The target is a transcriptional regulator of the FUR family from Leucobacter, possibly a single domain of it. The site in question spans a helix carrying Ser39, Glu40, Leu43 and Cys44, a loop carrying Arg98 and Cys99, and a helix near the C-terminus carrying Glu138 and Glu142.

Target sequence: MAEGYGVPARRIREAGLRVTAARVRVWEALHATPHSSVSELALCLGASGPQASLQTLHNAVNDLTRAGLLRRVELPGSAVARYETRVGDAHHHLQCTRCGHVVDVDCAHVTGACLDGDIAGLGVVSSVEVVFRGLCAECAEELA

Starting nanobody: EVQLVESGGGLVQAGGSLRLSCVASGISLRHRFLAWYRQPPGNERDWVATIKGSTTYYADSVKGRFTVSRDNAKNTLYLQMNSLEPEDTATYYCWDPSNEIWGQGTLVTVSS

Structure prediction before any mutation:
């Protein structure tokens, strides 16, 4: 009942943004359903209330992302960006090649020399993003 | 390449029923947010129904008359339309917001 109530408003304010209903609704929707595109958000929010304009949703998502409250996730082969409220860690993603489902992959499960940020003097690494492509658990089980 | 192909439209008398299909190729419909829209002649596309996982949502104008469903084995989205009214006359489209792909549409005409 009280989970997240007031938390998005506090986080938005602390990030230097004015608290609006659109920003709170977008954050809450993405918290409940991570890895959603703006088009999916529009369907989700419109289904539970008045249809929100795509421009309003894009603006809210962009503002929240710029403020560090959302992470933009861009996946190979996808025409649209996806968003999540899980920020500030180095997690990665699995994209199911059969159904498109996106699953978080914790950094502890990802190893390899290329992930340590040492690129042999070619520059300074500020972030590393890994996208696994394969089958989600449900699709893998269906084919087994 | 991802494609959505609607079928099942046609001419039906008021009070009748139709079942529309949207067959996907190039991607599995499992887990996806999927929606039906319709475009009445000379008007904009209107949202009709959404399926998200096992949860369904409907526009007020079709609630209780239309049912959206998905058959993962056939990779097909369905729209069951009952108690059709002339105002339901439109081209019906399925929509995949993840890829921002529309189907080609299927025409439903409801005669009075």
């Amino acid at each position: 009942m009280a989970e997240g109530y007031g938390v998005p408003a506090r986080r938005i304010r602390e990030a230097g943004l004015r608290v609006t209903a659109a920003r709170v609704r977008v954050w809450e929707a993405l918290h409940a359903t991570p890895h959603s595109s703006v088009s999916e958000l529009a369907l989700c929010l419109g289904a539970s209330g008045p249809q929100a304009s795509l421009q309003t949703l894009h603006n809210a998502v962009n503002d929240l992302t710029r403020a560090g409250l959302l992470r933009r996730v861009e996946l190979p082969g996808s025409a649209v960006a996806r968003y999540e409220t899980r920020v500030g860690d180095a997690h990665h993603h699995l994209q199911c090649t059969r159904c498109g489902h996106v699953v978080d992959v914790d950094c502890a499960h990802v190893t390899g020399a290329c992930l340590d940020g040492d690129i042999a003097g070619l520059g300074v690494v500020s972030s590393v993003e890994v996208v696994f492509r394969g089958l989600c658990a449900e699709c893998a089980e269906e084919l087994a | 390449e991802v494609q959505l192909v609607e079928s099942g439209g046609g001419l039906v008398q008021a009070g009748g029923s139709l079942r529309l299909s949207c067959v996907a190729s190039g991607i599995s419909l499992r887990h996806r947010f999927l929606a039906w829209y319709r475009q009445p002649p000379g008007n904009e596309r209107d949202w009709v129904a959404t399926i998200k996982g096992s949860t369904t949502y409907y526009a007020d104008s079709v609630k209780g008359r239309f049912t959206v469903s998905r058959d993962n084995a056939k990779n097909t989205l369905y729209l069951q339309m009952n108690s059709l009214e002339p105002e339901d006359t439109a081209t019906y489209y399925c929509w995949d917001p993840s890829n921002e792909i529309w189907g080609q549409g299927t025409l439903v005409t409801v005669s009075s």

Numbering runs sequentially along each chain, not by an antibody scheme. Every structure and effect here is computed, not measured.

The first design is p.Ser98Arg/p.Glu100Asp, in the binder's CDR3. The starting nanobody cannot be placed reliably on the target, so neither old residue has known contacts. The predicted verdict is an impaired binder. The variant's placement is also uncertain, so contacts offer no explanation.

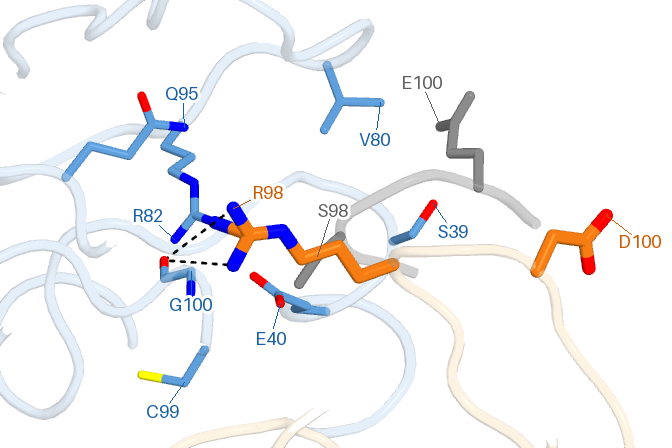
p.Ser98Arg/p.Glu100Asp near target Ser39, Glu40 and Arg82, with old side chains gray, new ones orange and target residues blue. These views use one predicted model apiece and draw its polar contacts as dashes; the text follows the consensus of the predictions, so the two can differ.

The next design, p.Lys52Gly/p.Ser98Arg/p.Glu100Asp, repeats that pair and removes a CDR2 side chain whose partners are equally unknown. The modelled interaction suffers. Again no dependable binding mode emerges, and the starting sequence remains the working design.

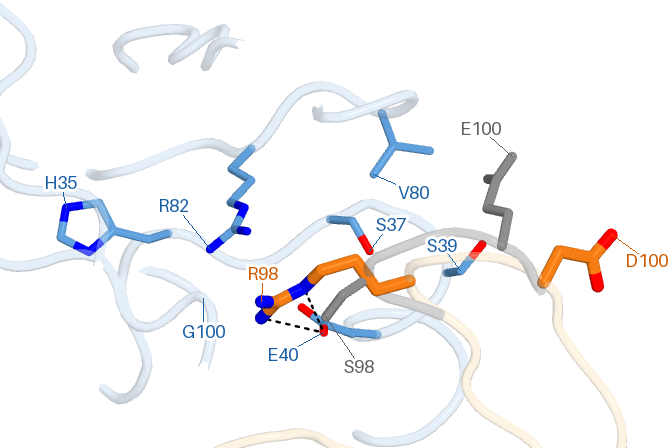
p.Ser98Arg/p.Glu100Asp with target Ser37, Ser39, Glu40 and Arg82.

With p.Phe33Gln/p.Ala35Glu, two nonpolar CDR1 residues with no established contacts become polar. Predicted affinity falls. Losing hydrophobic surface may hurt, but the structure is too uncertain to tell.

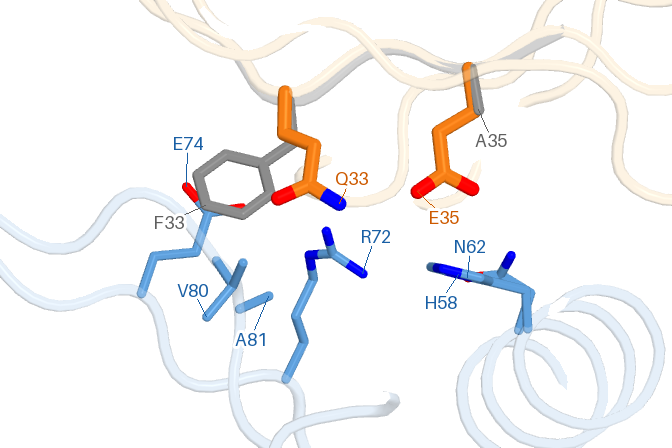
p.Phe33Gln/p.Ala35Glu with target His58, Asn62, Arg72 and Glu74, the old binder laid onto the new pose.

The design p.Phe33Val/p.Pro97Trp/p.Ser98Asp shrinks the CDR1 aromatic and adds bulk and negative charge to CDR3, again at positions without known partners. Against the working design, it lowers computed affinity. The binder still finds no settled position, leaving the cause open.

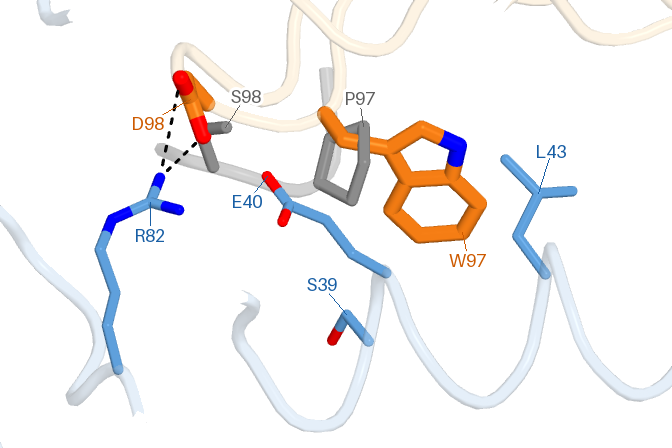
p.Pro97Trp/p.Ser98Asp with target Ser39, Glu40, Leu43 and Arg82.

In p.Phe33Tyr/p.Trp95Phe, one aromatic in CDR1 gains a hydroxyl and another in CDR3 gets smaller; neither has a defined contact beforehand. Predicted binding is greatly improved, and this becomes the working design. The binder now docks convincingly, with its Tyr33 against target Glu40 and Cys44 and its Phe95 against target Ser39. Tyrosine may suit this partly polar helix face, and phenylalanine may fit where tryptophan is too bulky, but their contributions cannot be separated.

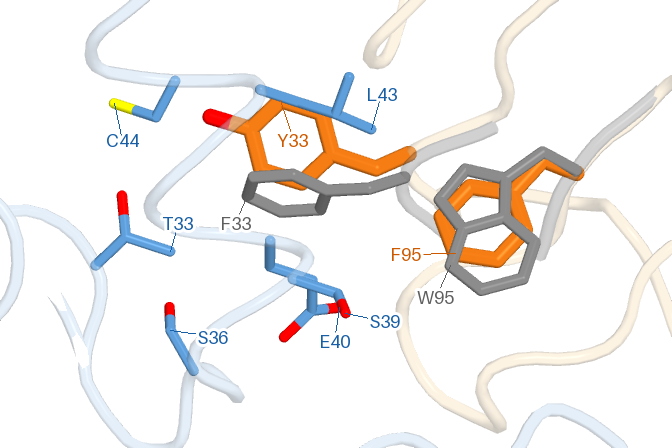
p.Phe33Tyr/p.Trp95Phe with target Ser39, Glu40, Leu43 and Cys44.

Next comes p.Ile27Asn/p.Ser28Tyr in CDR1. Binder Ile27 rests on target Cys99, while binder Ser28 lies against target Arg98 and Cys99 and forms a backbone-to-backbone hydrogen bond with the arginine. The variant is predicted to be better able to bind, and both mutations are carried forward. Tyr28 keeps the serine's contacts, whereas Asn27 only grazes the target loop. The ring may cover that loop more fully, though the contacts alone do not explain the gain.

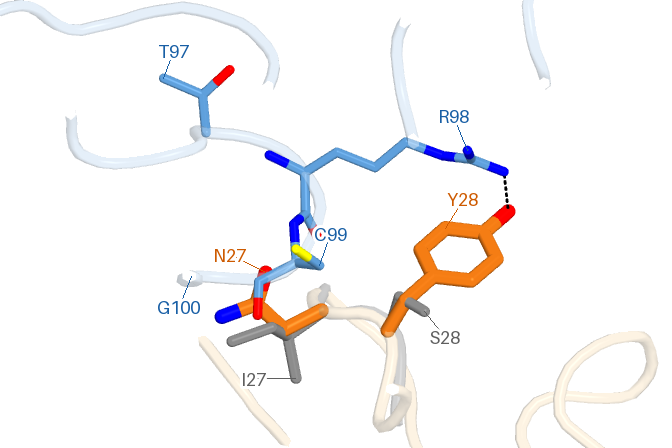
p.Ile27Asn/p.Ser28Tyr with target Thr97, Arg98, Cys99 and Gly100.

The design p.Gly26Arg/p.Arg32Thr alters the CDR1 residues Gly26, which has no lasting contact, and Arg32, which skims target Cys99 and Gly100. The predicted verdict is an equivalent binder, so the working design stays. Arg26 brushes target Arg98, Thr32 brushes target Glu40, and binder Lys52 loses its hydrogen bond to target Thr33. Both mutated positions appear peripheral.

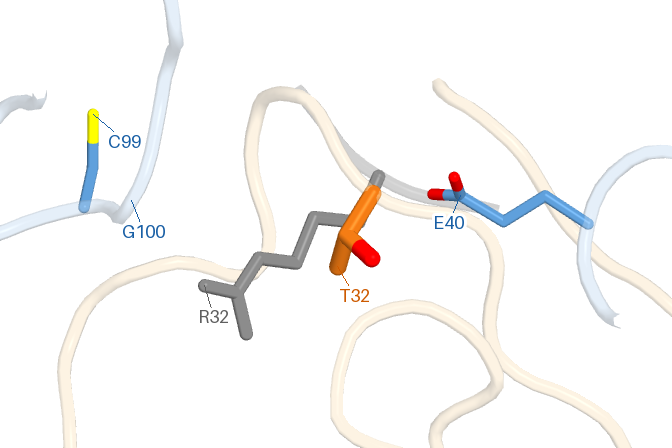
p.Arg32Thr with target Glu40, Cys99 and Gly100.

In p.Lys52Glu/p.Asn99Trp, the binder gives up that same Lys52, along with a CDR3 asparagine that just reaches target Val80. The computed interaction suffers. Glu52 finds no stable partner, Trp99 leans on target Gly100, and binder His31 loses its hydrogen bond to target Glu138. The bulky ring or the reversed charge may shift the binder enough to disturb CDR1.

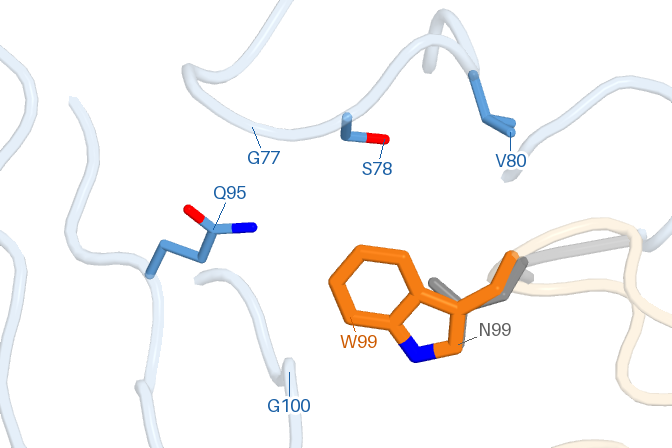
p.Asn99Trp with target Val80, Gln95 and Gly100.

The design p.Asn27Ile/p.Ser98Leu replaces the loosely engaged Asn27 and the binder's Ser98, which hydrogen-bonds to target Glu40. Predicted affinity falls sharply. Ile27 makes no lasting contact here, and Leu98 sits against target Glu40 and Arg82. Binder Tyr33 gains contact with target Thr33, but the hydrogen bonds from binder Lys52 to that threonine and from the backbone of binder Pro97 to target Ser37 disappear. A plausible cause is that leucine crowds charged groups while offering them no polar partner.

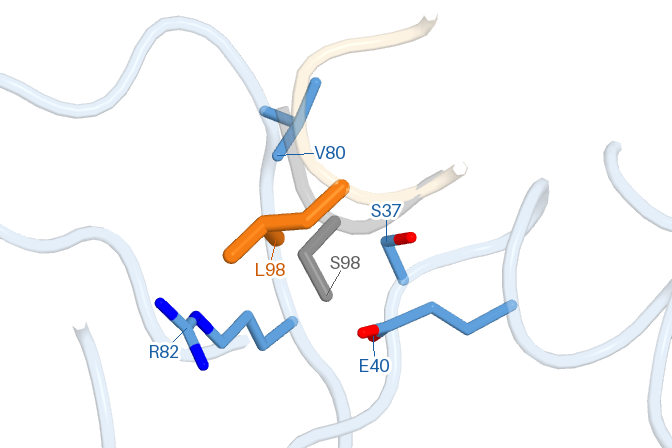
p.Ser98Leu with target Ser37, Glu40, Val80 and Arg82.

With p.Asn27Ile/p.Tyr28Ser/p.Lys52Arg, the two CDR1 residues beside target Arg98 and Cys99 revert, and arginine replaces the lysine bonded to target Thr33. Relative to the working design, this lowers predicted affinity. Ile27 rests on target Cys99, Ser28 keeps the backbone bond and Arg52 still bonds to target Thr33, while binder Arg30 shifts its packing from target Glu138 to Glu142. So little changes that the cause is unclear, though the result fits a benefit from the Tyr28 ring.

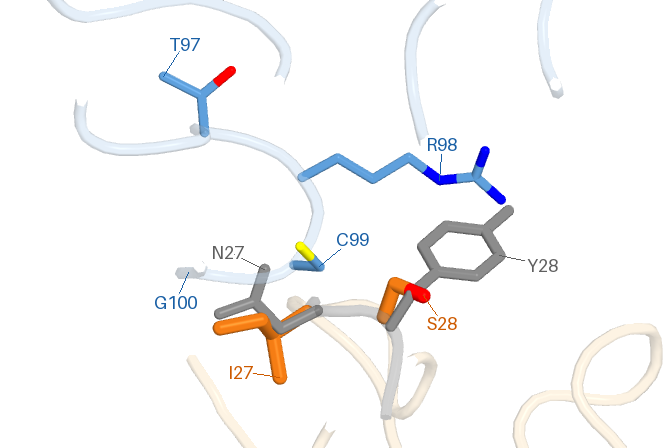
p.Asn27Ile/p.Tyr28Ser with target Arg98, Cys99 and Gly100.

The design p.Arg30Phe/p.Arg32Thr/p.Ser98Arg changes the binder's peripheral Arg32, its Ser98 beside target Glu40, and its Arg30, which forms salt bridges with target Glu138 and Glu142 despite lying near target Arg98. Modelled binding is weakened. The new binder Arg98 pairs with target Glu40, but Phe30 and Thr32 hold no contact. Binder Asn27 gains a backbone hydrogen bond to target Arg98, while binder Tyr28 loses its packing there and binder His31 and Lys52 lose their hydrogen bonds. Removing the positive charge that faces the two glutamates probably loosens CDR1.

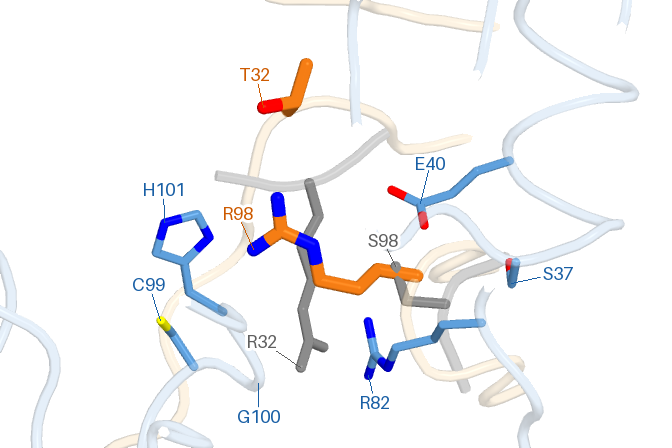
p.Arg32Thr/p.Ser98Arg with target Glu40, Arg82, Cys99 and Gly100.

In p.Tyr28Ser/p.Arg32Trp/p.Phe95His, the binder loses the ring on target Arg98 and Cys99, the arginine skimming target Gly100 and the phenyl group against target Ser39. The variant is expected to be far less able to bind, and it cannot be placed reliably. Serine at 28 has allowed docking before, so suspicion falls on the bulky Trp32, the more polar His95 or the combination.

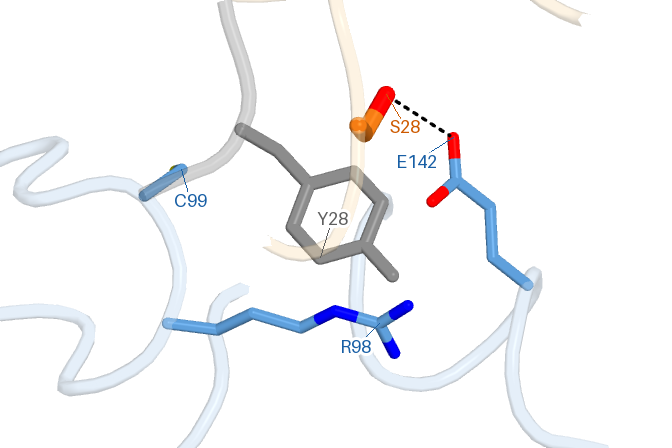
p.Tyr28Ser with target Arg98, Cys99 and Glu142.

Next is p.Lys52Ile/p.Pro97Ala/p.Glu100Asp. Besides Lys52, bonded to target Thr33, it alters two CDR3 residues. Pro97 bonds through its backbone to target Ser37 and lies on Ser39, Glu40 and Leu43, while Glu100 hydrogen-bonds to target Ser39 and touches Val80. The predicted verdict is an equivalent binder, and the mutations are not kept. Ala97 and Asp100 preserve both hydrogen bonds and most of the packing, which likely explains the tolerance. Ile52 takes over contact with target Cys44 from binder Tyr33, and binder Thr50 reaches target Leu43.

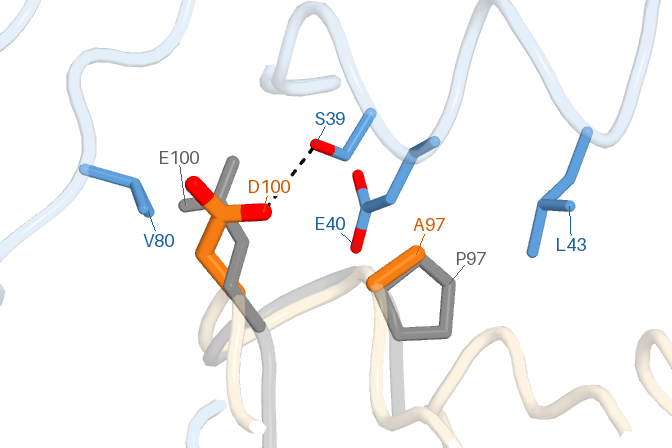
p.Pro97Ala/p.Glu100Asp with target Ser39, Glu40, Leu43 and Val80.

The design p.Tyr28Asp/p.Ala35Gly removes the ring on target Arg98 and Cys99 and the methyl group resting on target Leu43. The modelled interaction suffers badly, and no dependable placement survives. Aspartate might seem a good partner for the arginine, but it brings negative charge toward the target's glutamates, and glycine may leave a gap at the leucine. Either could be responsible.

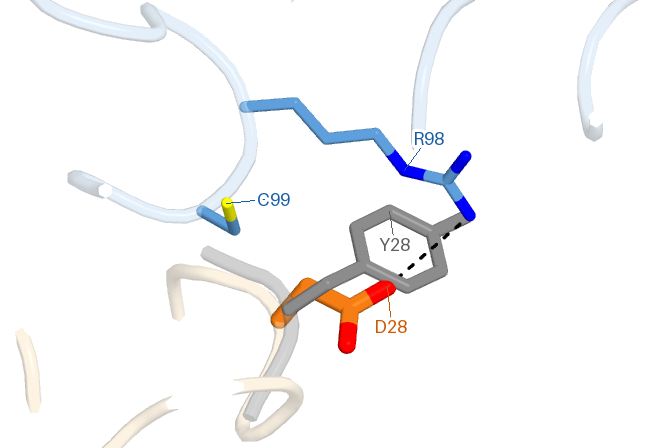
p.Tyr28Asp with target Arg98 and Cys99.

In p.Asn27Ile/p.Arg32Thr/p.Ser98Arg, the binder changes two residues that lightly touch the target's Cys99 loop, plus the serine bonded to target Glu40. Predicted affinity rises, and this becomes the working design. Ile27 settles on target Cys99, Thr32 grazes target Glu40, and binder Arg98 forms a salt bridge with that glutamate, although it also presses against the like-charged target Arg82. The salt bridge is a likely contributor, but the gain belongs to the set. The same changes at 32 and 98 fared worse alongside p.Arg30Phe, which suggests that keeping binder Arg30 matters.

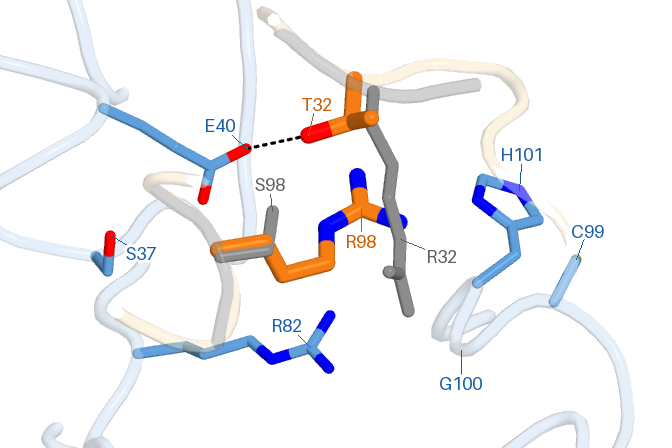
p.Arg32Thr/p.Ser98Arg with target Ser37, Glu40, Arg82 and Gly100.

The design p.Tyr33Val/p.Pro97Leu changes two residues on the same target helix: binder Tyr33 covers Glu40, Leu43 and Cys44, and binder Pro97 covers Ser39, Glu40 and Leu43. Against the working design, it greatly lowers computed affinity, and the binder loses its defined position. Valine probably cannot span the ring's footprint, and leucine may be too large for a spot that accepts proline or alanine.

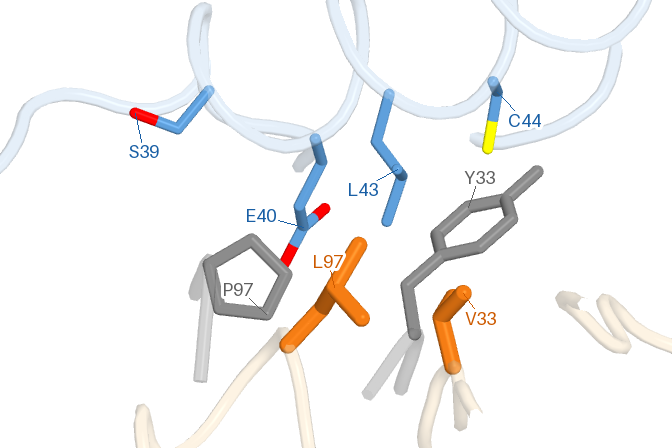
p.Tyr33Val/p.Pro97Leu with target Ser39, Glu40, Leu43 and Cys44.

With p.Tyr28Arg/p.Arg30Leu/p.Phe95Met, the binder replaces the ring on target Arg98 and Cys99, the arginine paired with target Glu142 and the ring on target Ser39. Predicted binding is greatly weakened. Arg28 keeps the backbone bond and takes over the salt bridge, but sits beside the positive target Arg98. Leu30 touches target Cys99, and Met95 hardly reaches target Ser39. Relocating the charge apparently fails to make up for the residues lost.

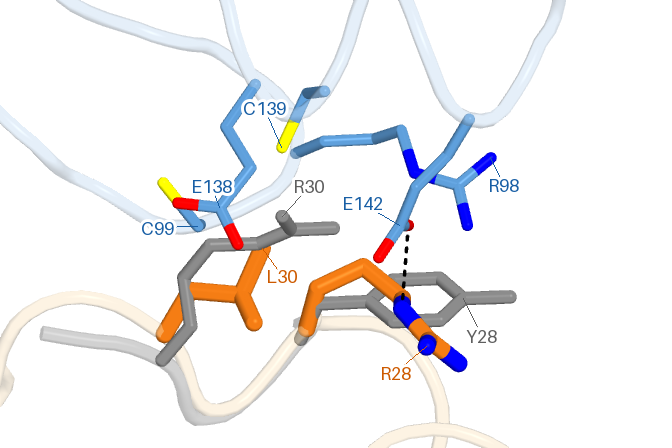
p.Tyr28Arg/p.Arg30Leu with target Arg98, Cys99, Glu138 and Glu142.

The best design overall carries p.Ser28Tyr/p.Arg32Thr/p.Phe33Tyr/p.Trp95Phe/p.Ser98Arg, with position 27 back at its original isoleucine. It is predicted to bind far better than the starting nanobody, through a confidently modelled interface.

Its sequence: EVQLVESGGGLVQAGGSLRLSCVASGIYLRHTYLAWYRQPPGNERDWVATIKGSTTYYADSVKGRFTVSRDNAKNTLYLQMNSLEPEDTATYYCFDPRNEIWGQGTLVTVSS

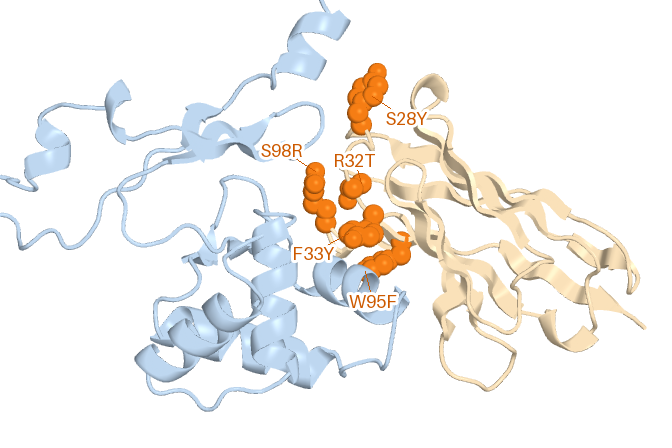
The whole final complex, with the target pale blue, the binder pale orange and side chains that differ from the start as orange spheres.

The predictions favor a binder that covers the target's Ser39 to Cys44 helix with well-fitted side chains: tyrosine at 33, phenylalanine at 95, alanine at 35 and a compact proline or alanine at 97. Binder Tyr37, in the framework, adds contact with target Leu43, and binder Tyr57 with target Ala47. In CDR3, the models favor a polar partner for target Glu40 at 98, with arginine in the best design, and an acidic residue at 100 to hydrogen-bond with target Ser39.

In CDR1, they favor binder Ile27 and Tyr28 against the target's Arg98 and Cys99 loop, binder Arg30 paired with target Glu142, and binder His31 bonded to target Glu138. Positions 26, 32 and 52 tolerate some changes. The predictions disfavor designs that lose the rings at 28, 33 or 95, strip the charge from 30, shrink 35 to glycine, put leucine at 97 or 98, or put tryptophan at 32 or 99. Because every mutation came in combination, these preferences are inferences about individual positions.